Notebook: a three-helix-face minibinder against an LprI-like N-terminal domain

The target is the lysozyme inhibitor LprI-like N-terminal domain-containing protein from Methylobacterium; the binder is a minibinder of 85 residues.

Target sequence: MVQRILPRLILGLTLAGTPSFALASQAEDLGIDCKKAISTPDATLCINDAYEVADKLLNEAYRAVMASIDKGDTAPEVRKDWRKALVEAQRRWVAYRDAECEVTGFEWYGGTGRSGAVLDCARALTEARAKALKLHADPR
Starting binder sequence: MNRKEAIAKIDELIDEARKARPSELASITEKSKELIAQALGGQDRDEMIAIASYRPKRASNSDEAQRLLIMFLELFRSFVNIMVK

Co-folded model of the target and the binder:
Amino acid sequence: MVQRILPRLILGLTLAGTPSFALASQAEDLGIDCKKAISTPDATLCINDAYEVADKLLNEAYRAVMASIDKGDTAPEVRKDWRKALVEAQRRWVAYRDAECEVTGFEWYGGTGRSGAVLDCARALTEARAKALKLHADPR
Amino acid sequence: MNRKEAIAKIDELIDEARKARPSELASITEKSKELIAQALGGQDRDEMIAIASYRPKRASNSDEAQRLLIMFLELFRSFVNIMVK
Repeated sequence: MVQRILPRLILGLTLAGTPSFALASQAEDLGIDCKKAISTPDATLCINDAYEVADKLLNEAYRAVMASIDKGDTAPEVRKDWRKALVEAQRRWVAYRDAECEVTGFEWYGGTGRSGAVLDCARALTEARAKALKLHADPR
Repeated sequence: MNRKEAIAKIDELIDEARKARPSELASITEKSKELIAQALGGQDRDEMIAIASYRPKRASNSDEAQRLLIMFLELFRSFVNIMVK
């Protein structure tokens, strides 16, 4: 279940703290200036880079919530049900995000940059979800 | 082609691109365009093919061409994951 919701959750990436440059745009590393007026293909690449950063932040926040459940002194049966609820909530949230961004895709039908608009929708919702999940990771 | 099938084939192309010799990059790009046509229709297909064709013209060397191809394939994967059932 969790693997399908977060397909890029790579446990091997937890060996060390994320380097500060892990949030850097790959497009900028290749000389694409994402802050200037750029062609539609370059803009879409920049938006996808930002989406991938948001996805990493989401995965980090999700793991933090799971860890906080495991560290509490709540009864084992309650912790098990709590983890199941979180897995289900995240699965349904992914489905919601994709459906919402499909609506955005229809709003851009016939327009240039539809792929970028869909990906930017996903980026924004994913960043917001990561922030919301971080609040759940706070000590209770 | 459904989402699962498309993602699996995109992941194969990403693996090929990571291991590619410079002479193989054009072939992988053409395979990518064929996959776009199988996975997407209409405007989505046309826009994604335009992106796939745009970046090879911009590369100044084979290392840059390889990285740009991988970036494009990740973009294509992200879009399929959201928009294909």

Everything here is computed, not measured: both the structures and the verdicts on binding come from a model's scoring of the interface.

The site on the target is mostly helical, with loops at its edges. Its greasy part includes Leu30, Leu45, Val118 and Leu119. Around that lie acidic residues (Asp42, Asp98, Glu102), the basic Arg114, and a glycine-rich loop at Gly110, Gly111 and Gly113. The binder meets it mainly with helices 3 and 4. In the starting pose, helix 3 supplies most of the polar contacts, among them Gln43, Asp44, Glu47 and Arg55, while helix 4 supplies a nonpolar strip that includes Leu68, Met71, Leu75, Phe79 and Ile82. This starting binder is the first working design.

Round 1 takes E47K/K85Q. Glu47, on helix 3, has a side chain that hydrogen-bonds to the backbone of target Gly113, Arg114 and Ser115 and to Ser115 itself. Lys85, at the binder's C-terminal end, forms a salt bridge with target Glu102. For this binder, E47K/K85Q is predicted to hinder binding, and by a large margin, so the working design stays. The model offers no trustworthy placement for either new side chain. A likely factor is that lysine puts positive charge beside Arg114 where an acid had been, but the pair cannot be separated here.

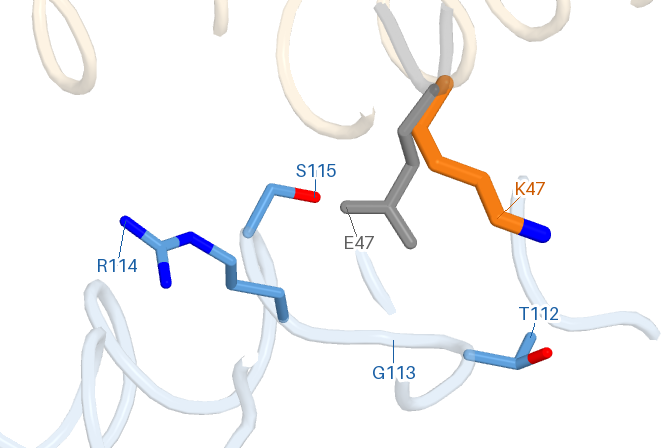
Close-up of E47K laid onto the earlier design's pose, with the old side chain gray, the new one orange, and target residues Thr112, Gly113, Arg114 and Ser115 blue. Dashes in these pictures mark polar contacts in a single prediction; a bond that most other predictions lack is treated as absent in the text.

Round 2 returns to the same helix 3 position alone, with E47L. The glutamate's hydrogen bonds to the 113-115 stretch are again what is at stake; leucine is of moderate size but has no polar group. Relative to the working design, E47L weakens the predicted association with the target, again severely, and is not kept. No dependable pose emerges, so new contacts cannot be read. The probable reason is that a nonpolar side chain cannot replace those hydrogen bonds.

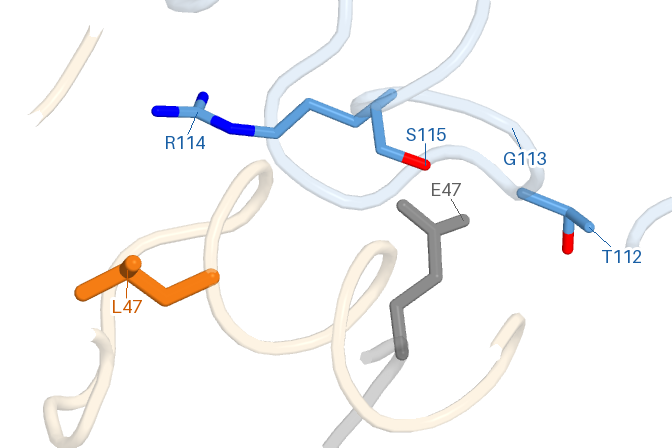
Close-up of E47L laid onto the earlier design's pose, with target residues Thr112, Gly113, Arg114 and Ser115.

Round 3 tries D44I/E74M. Asp44, one turn before Glu47 on helix 3, makes a salt bridge with target Arg114. Glu74, on helix 4, pairs with target Arg8 but also sits near target Glu52, a like charge. Variant D44I/E74M behaves as a compromised binder in the prediction, with a large drop, and the working design is unchanged. The model does not settle on a pose it trusts. Both substitutions remove a charge that has an opposite partner, which may explain the loss, though not how it divides between them.

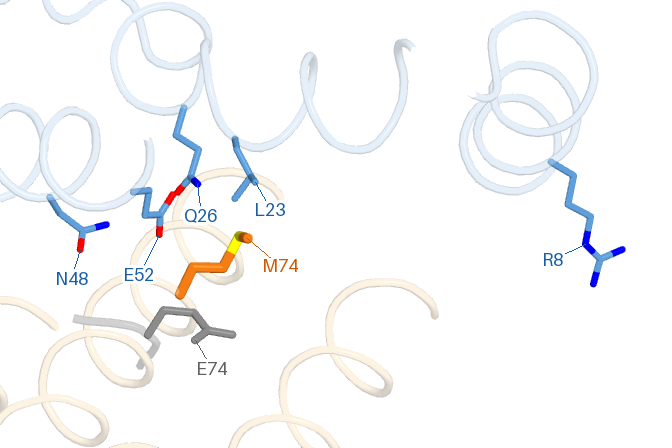
Close-up of E74M, with target residues Arg8, Leu23, Gln26, Asn48 and Glu52.

Round 4 brings E47F, an aromatic side chain in place of the glutamate that bonds to the Gly113-Ser115 stretch. Variant E47F gives a predicted affinity loss, and a large one; the glutamate remains. Once more there is no reliable pose to inspect. Like leucine, phenylalanine offers no side-chain hydrogen bond, so the extra bulk and aromatic ring probably do not compensate for what is removed.

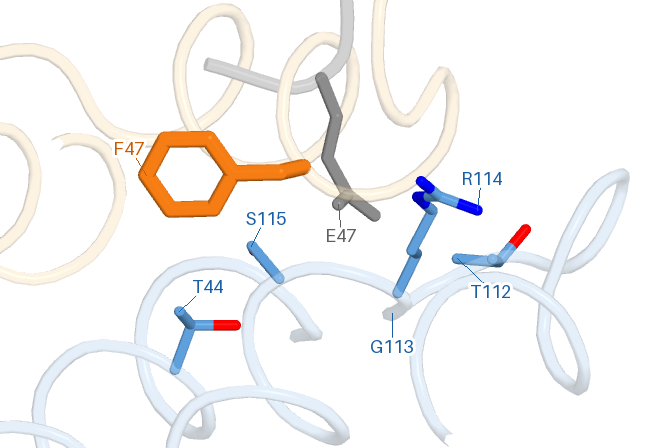
Close-up of E47F laid onto the earlier design's pose, with target residues Thr44, Thr112, Gly113, Arg114 and Ser115.

Round 5 moves to helix 4 with I82W. Ile82 rests against target Asp98 and Val118. Carrying I82W, the binder is predicted to be impaired in binding in relation to the working design; the drop is plain, and the substitution is dropped. Trp82 does find contacts, with Tyr51, Arg97, Asp98 and Ala122, but no longer touches Val118. Elsewhere, Tyr54 loses its hydrogen bond to Ser39, Leu75 its contact with Leu119, and Phe79 its contact with Val118. The larger ring system may disturb its neighbors more than its own contacts repay.

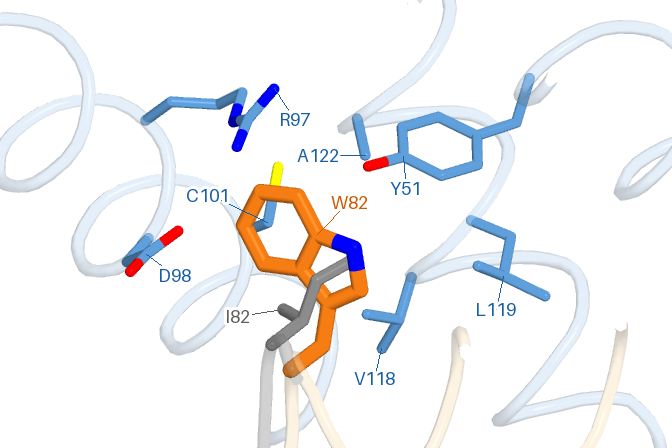
Close-up of I82W, with target residues Tyr51, Arg97, Asp98, Cys101, Val118, Leu119 and Ala122.

Round 6 takes the next residue along, M83F. Met83 lies near the end of helix 4 and touches target Glu102 and Val118. For this binder, M83F is predicted to help binding, and it becomes part of the working design. Phe83 keeps both contacts and adds Arg114. Tyr54 now reaches Leu45, Arg58 reaches Gly31 and Ile82 reaches Tyr51, while Tyr54's bond to Ser39 and Phe79's contact with Val118 disappear. The added contact with Arg114 may contribute, but with so many shifts the cause is uncertain.

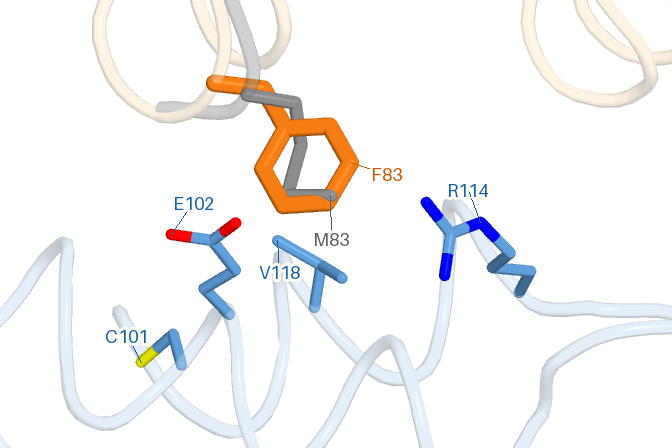
Close-up of M83F, with target residues Cys101, Glu102, Arg114 and Val118.

Round 7 is a small change, N81S. Asn81, on helix 4, only grazes target Arg97 and Asp98. Relative to the working design, N81S weakens the predicted association with the target by a large margin, so asparagine stays. The pose is not reliable, and the slight contacts of Asn81 do not explain so big an effect.

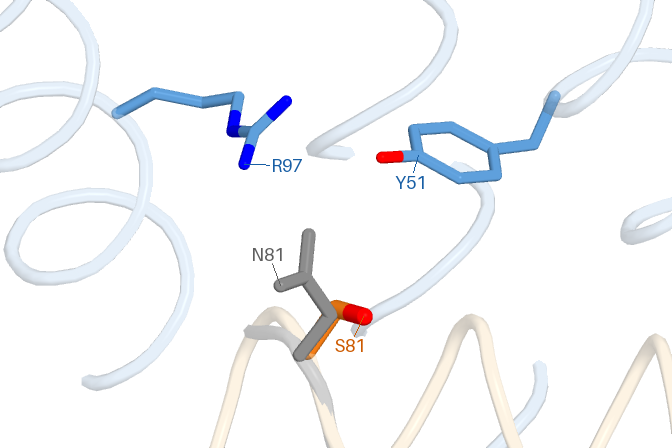
Close-up of N81S laid onto the earlier design's pose, with target residues Tyr51 and Arg97.

Round 8 tests L75Y. Leu75 sits in the middle of helix 4's nonpolar strip, against target Thr44, Leu45 and Asn48. Variant L75Y behaves as a compromised binder by prediction, far below the working design, which keeps its leucine. The new tyrosine has no dependable placement. Its larger ring and polar hydroxyl are probably a poor match for a space that leucine fills.

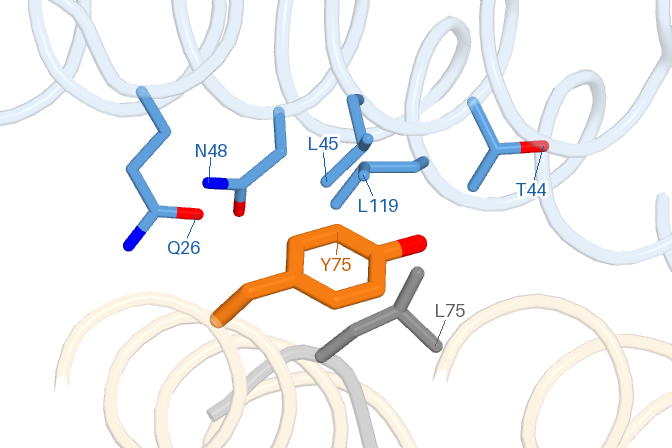
Close-up of L75Y, with target residues Gln26, Thr44, Leu45, Asn48 and Leu119.

Round 9 pairs D15E/F83R. Asp15, on helix 1, has no steady contact with the target; Phe83 touches Glu102, Arg114 and Val118. Variant D15E/F83R gives a predicted affinity gain, and both substitutions enter the working design. Glu15 still touches nothing steadily. Arg83 keeps Val118 but lies close to Arg114, a like charge. Elsewhere, Glu47 now packs against Arg114, Arg58 forms a salt bridge with Asp42, and Phe79 regains Val118; Tyr54 loses Leu45 and Ile82 loses Asp98. The new Arg58 salt bridge may help, but the contacts at position 83 do not account for the gain, and the two substitutions are not separated.

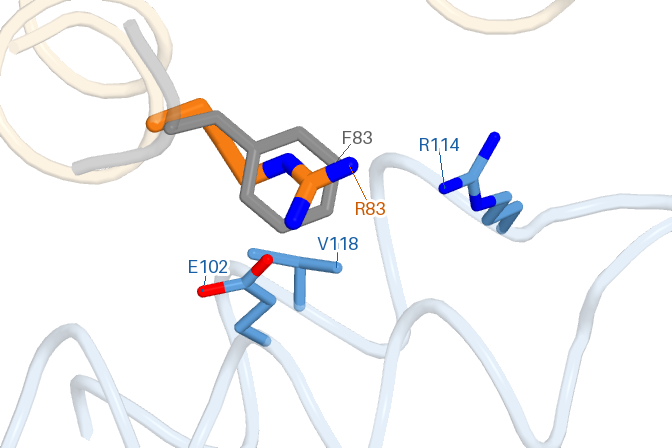
Close-up of F83R, with target residues Glu102, Arg114 and Val118.

Round 10 combines D44Y/M71Q. Asp44 holds its salt bridge with Arg114, and Met71, on helix 4, packs among target Gln26, Ala27, Leu30 and Leu45. Carrying D44Y/M71Q, the binder is predicted to be badly impaired in relation to the working design, and neither change is kept. Tyr44 packs on Ser115 instead, Gln71 makes no steady contact, and the whole pose shifts, with Arg67 and Leu68 leaving Leu30. Giving up a charge pair and a nonpolar contact together is a plausible cause, with the shares unknown.

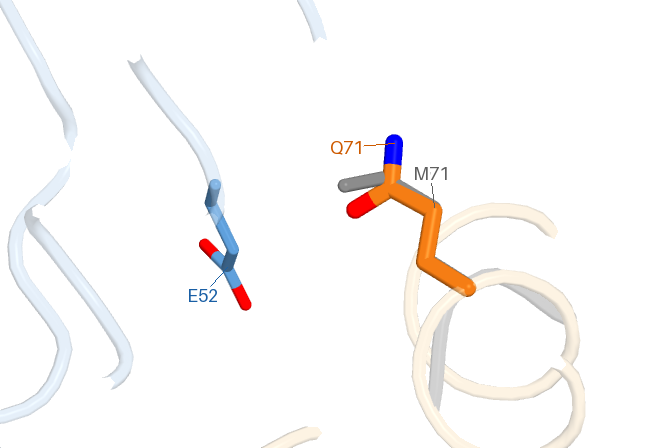
Close-up of M71Q, the old binder laid onto the new pose, with target residue Glu52.

Round 11 revisits position 83 with R83Y. The arginine packs on Val118 with Arg114 close by. For this binder, R83Y is predicted to hinder binding strongly, and arginine stays. The model gives no firm pose for Tyr83. Phenylalanine was accepted here in an earlier background, so aromaticity alone does not explain the result, and the contacts offer no clear reason.

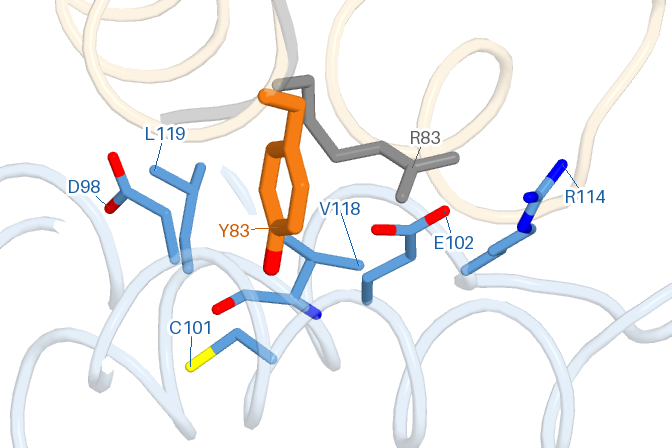
Close-up of R83Y laid onto the earlier design's pose, with target residues Asp98, Cys101, Glu102, Arg114, Val118 and Leu119.

Round 12 makes the milder R83K, which keeps the positive charge at that same spot beside Val118 and Arg114. Relative to the working design, R83K does not noticeably alter the predicted association with the target, and arginine is retained. Lys83 repeats both of arginine's contacts, although Arg58 loses its salt bridge with Asp42. Similar charge and a similarly long side chain probably make the two interchangeable.

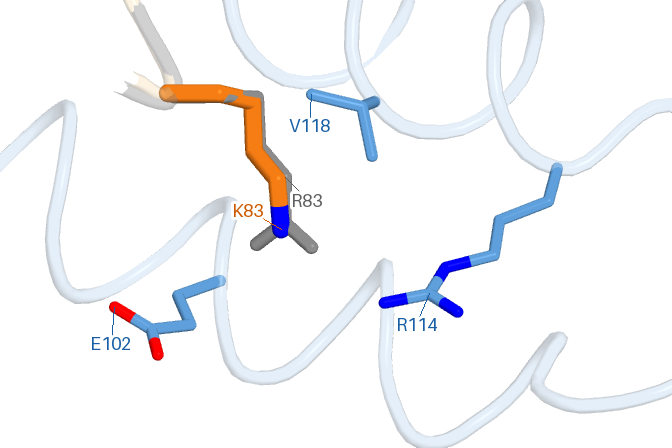
Close-up of R83K, with target residues Glu102, Arg114 and Val118.

Round 13 tries R3K/L75W. Arg3, on helix 1, forms a salt bridge with target Asp98; Leu75 packs against Thr44, Leu45, Asn48 and Leu119. Variant R3K/L75W behaves as a compromised binder in the prediction, with a large loss, and the working design stands. Neither new side chain has a trusted position. Since R3K preserves the charge, tryptophan's bulk at position 75 is the likelier problem, though this round does not isolate it.

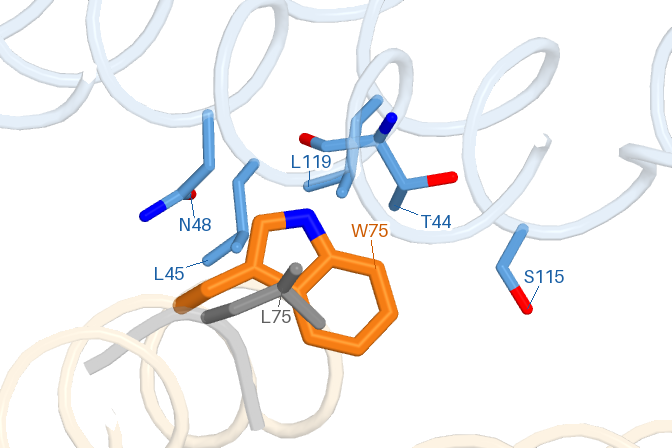
Close-up of L75W laid onto the earlier design's pose, with target residues Thr44, Leu45, Asn48, Ser115 and Leu119.

Round 14 tries R67L/L75N. Arg67, on helix 4, packs on target Leu30, and Leu75 has the same four neighbors as before. Variant R67L/L75N gives a predicted affinity loss, again large, and is set aside. No reliable pose is available. Asparagine is polar where the leucine makes nonpolar contacts, a probable cost, but R67L may also contribute.

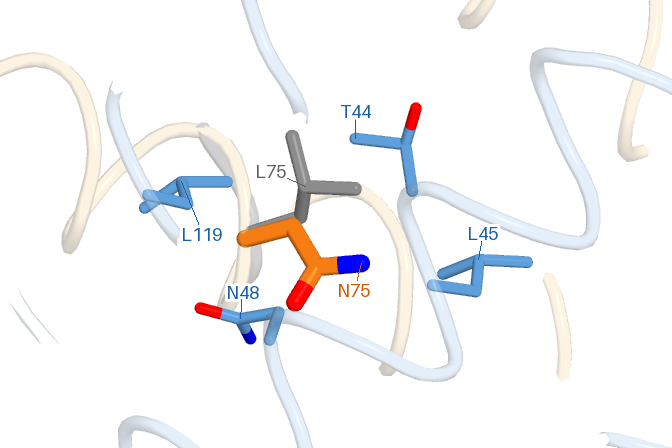
Close-up of L75N laid onto the earlier design's pose, with target residues Thr44, Leu45, Asn48 and Leu119.

Round 15 pairs R3F/R55Y. Arg3 holds the salt bridge with Asp98. Arg55, on helix 3, paired with Asp42 in the starting pose but has no steady contact in the current one. Carrying R3F/R55Y, the binder is predicted to be about unchanged in binding in relation to the working design, so neither is adopted. Phe3 touches nothing steadily. Tyr55 hydrogen-bonds to the backbone of Pro41 and Asp42 and to Asp42 itself, and packs on Pro41 and Leu45. Arg58 packs on Asp42, and Lys85 now pairs with Asp98. New contacts at Tyr55 may be offset by the lost Arg3 salt bridge.

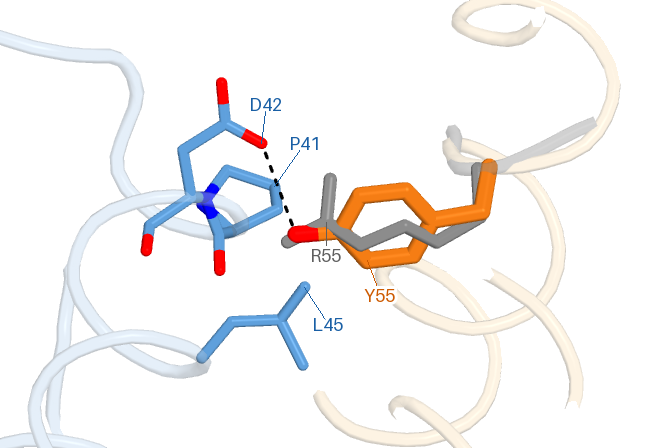
Close-up of R55Y from the R3F/R55Y pair, with target residues Pro41, Asp42 and Leu45.

Round 16 carries R55Y alone, leaving Arg3 and its salt bridge in place; the arginine being replaced still has no steady partner. For this binder, R55Y is predicted to help binding, and it joins the working design. Tyr55 makes the same contacts with Pro41, Asp42 and Leu45 as in the previous round, and Arg58 again packs on Asp42. Tyrosine can combine a hydrogen bond with aromatic packing, which probably suits this mixed patch. The comparison also suggests that R3F carried a cost.

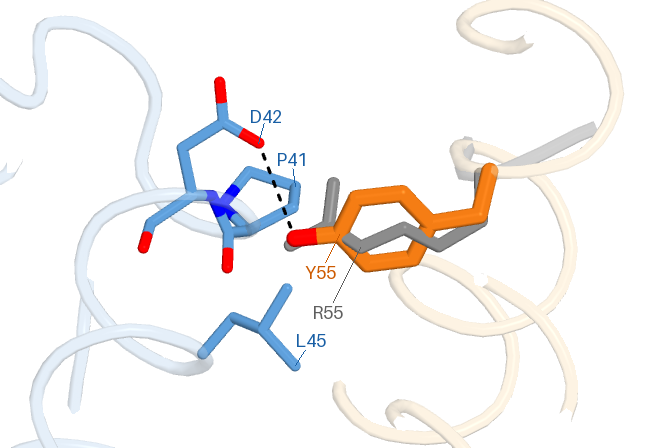
Close-up of R55Y as a single substitution, with target residues Pro41, Asp42 and Leu45.

The last working design is the best overall. It differs from the start by D15E/R55Y/M83R and is predicted to bind far better.

Final binder sequence: MNRKEAIAKIDELIEEARKARPSELASITEKSKELIAQALGGQDRDEMIAIASYYPKRASNSDEAQRLLIMFLELFRSFVNIRVK

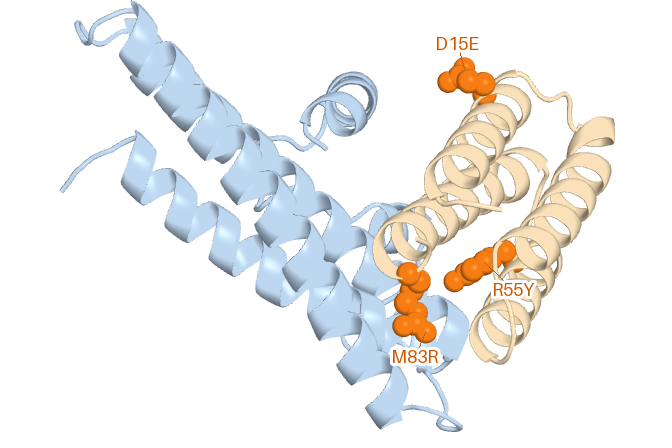
The whole final complex, with the target pale blue, the binder pale orange, and the side chains that differ from the start shown as orange spheres.

What the predictions favor on this target is a polar helix 3 beside a nonpolar strip on helix 4. Position 47 is the clearest case: it wants glutamate to hydrogen-bond with the Gly113-Ser115 stretch, and lysine, leucine and phenylalanine all fare far worse, the lysine in a pair. Position 44 seems to want an acid facing Arg114, though both replacements were tested alongside another change. Position 55 favors tyrosine, which bonds and packs around Pro41 and Asp42.

On helix 4, position 75 favors leucine against Thr44, Leu45, Asn48 and Leu119. Tyrosine alone is much worse there, and tryptophan and asparagine also fail, each with a partner substitution. Isoleucine is preferred to tryptophan at 82, and a nonpolar residue such as methionine probably suits 71 near Leu30. Asparagine at 81 is best left alone, for reasons the contacts do not reveal. At 83, arginine and lysine look equivalent and tyrosine is poor; phenylalanine improved on methionine, while arginine's further gain came together with D15E. On helix 1, keeping Arg3 opposite Asp98 appears worthwhile.

The things to avoid, then, are removing glutamate at 47, putting polar or oversized side chains at 75, and assuming that a residue with few visible contacts can be changed freely.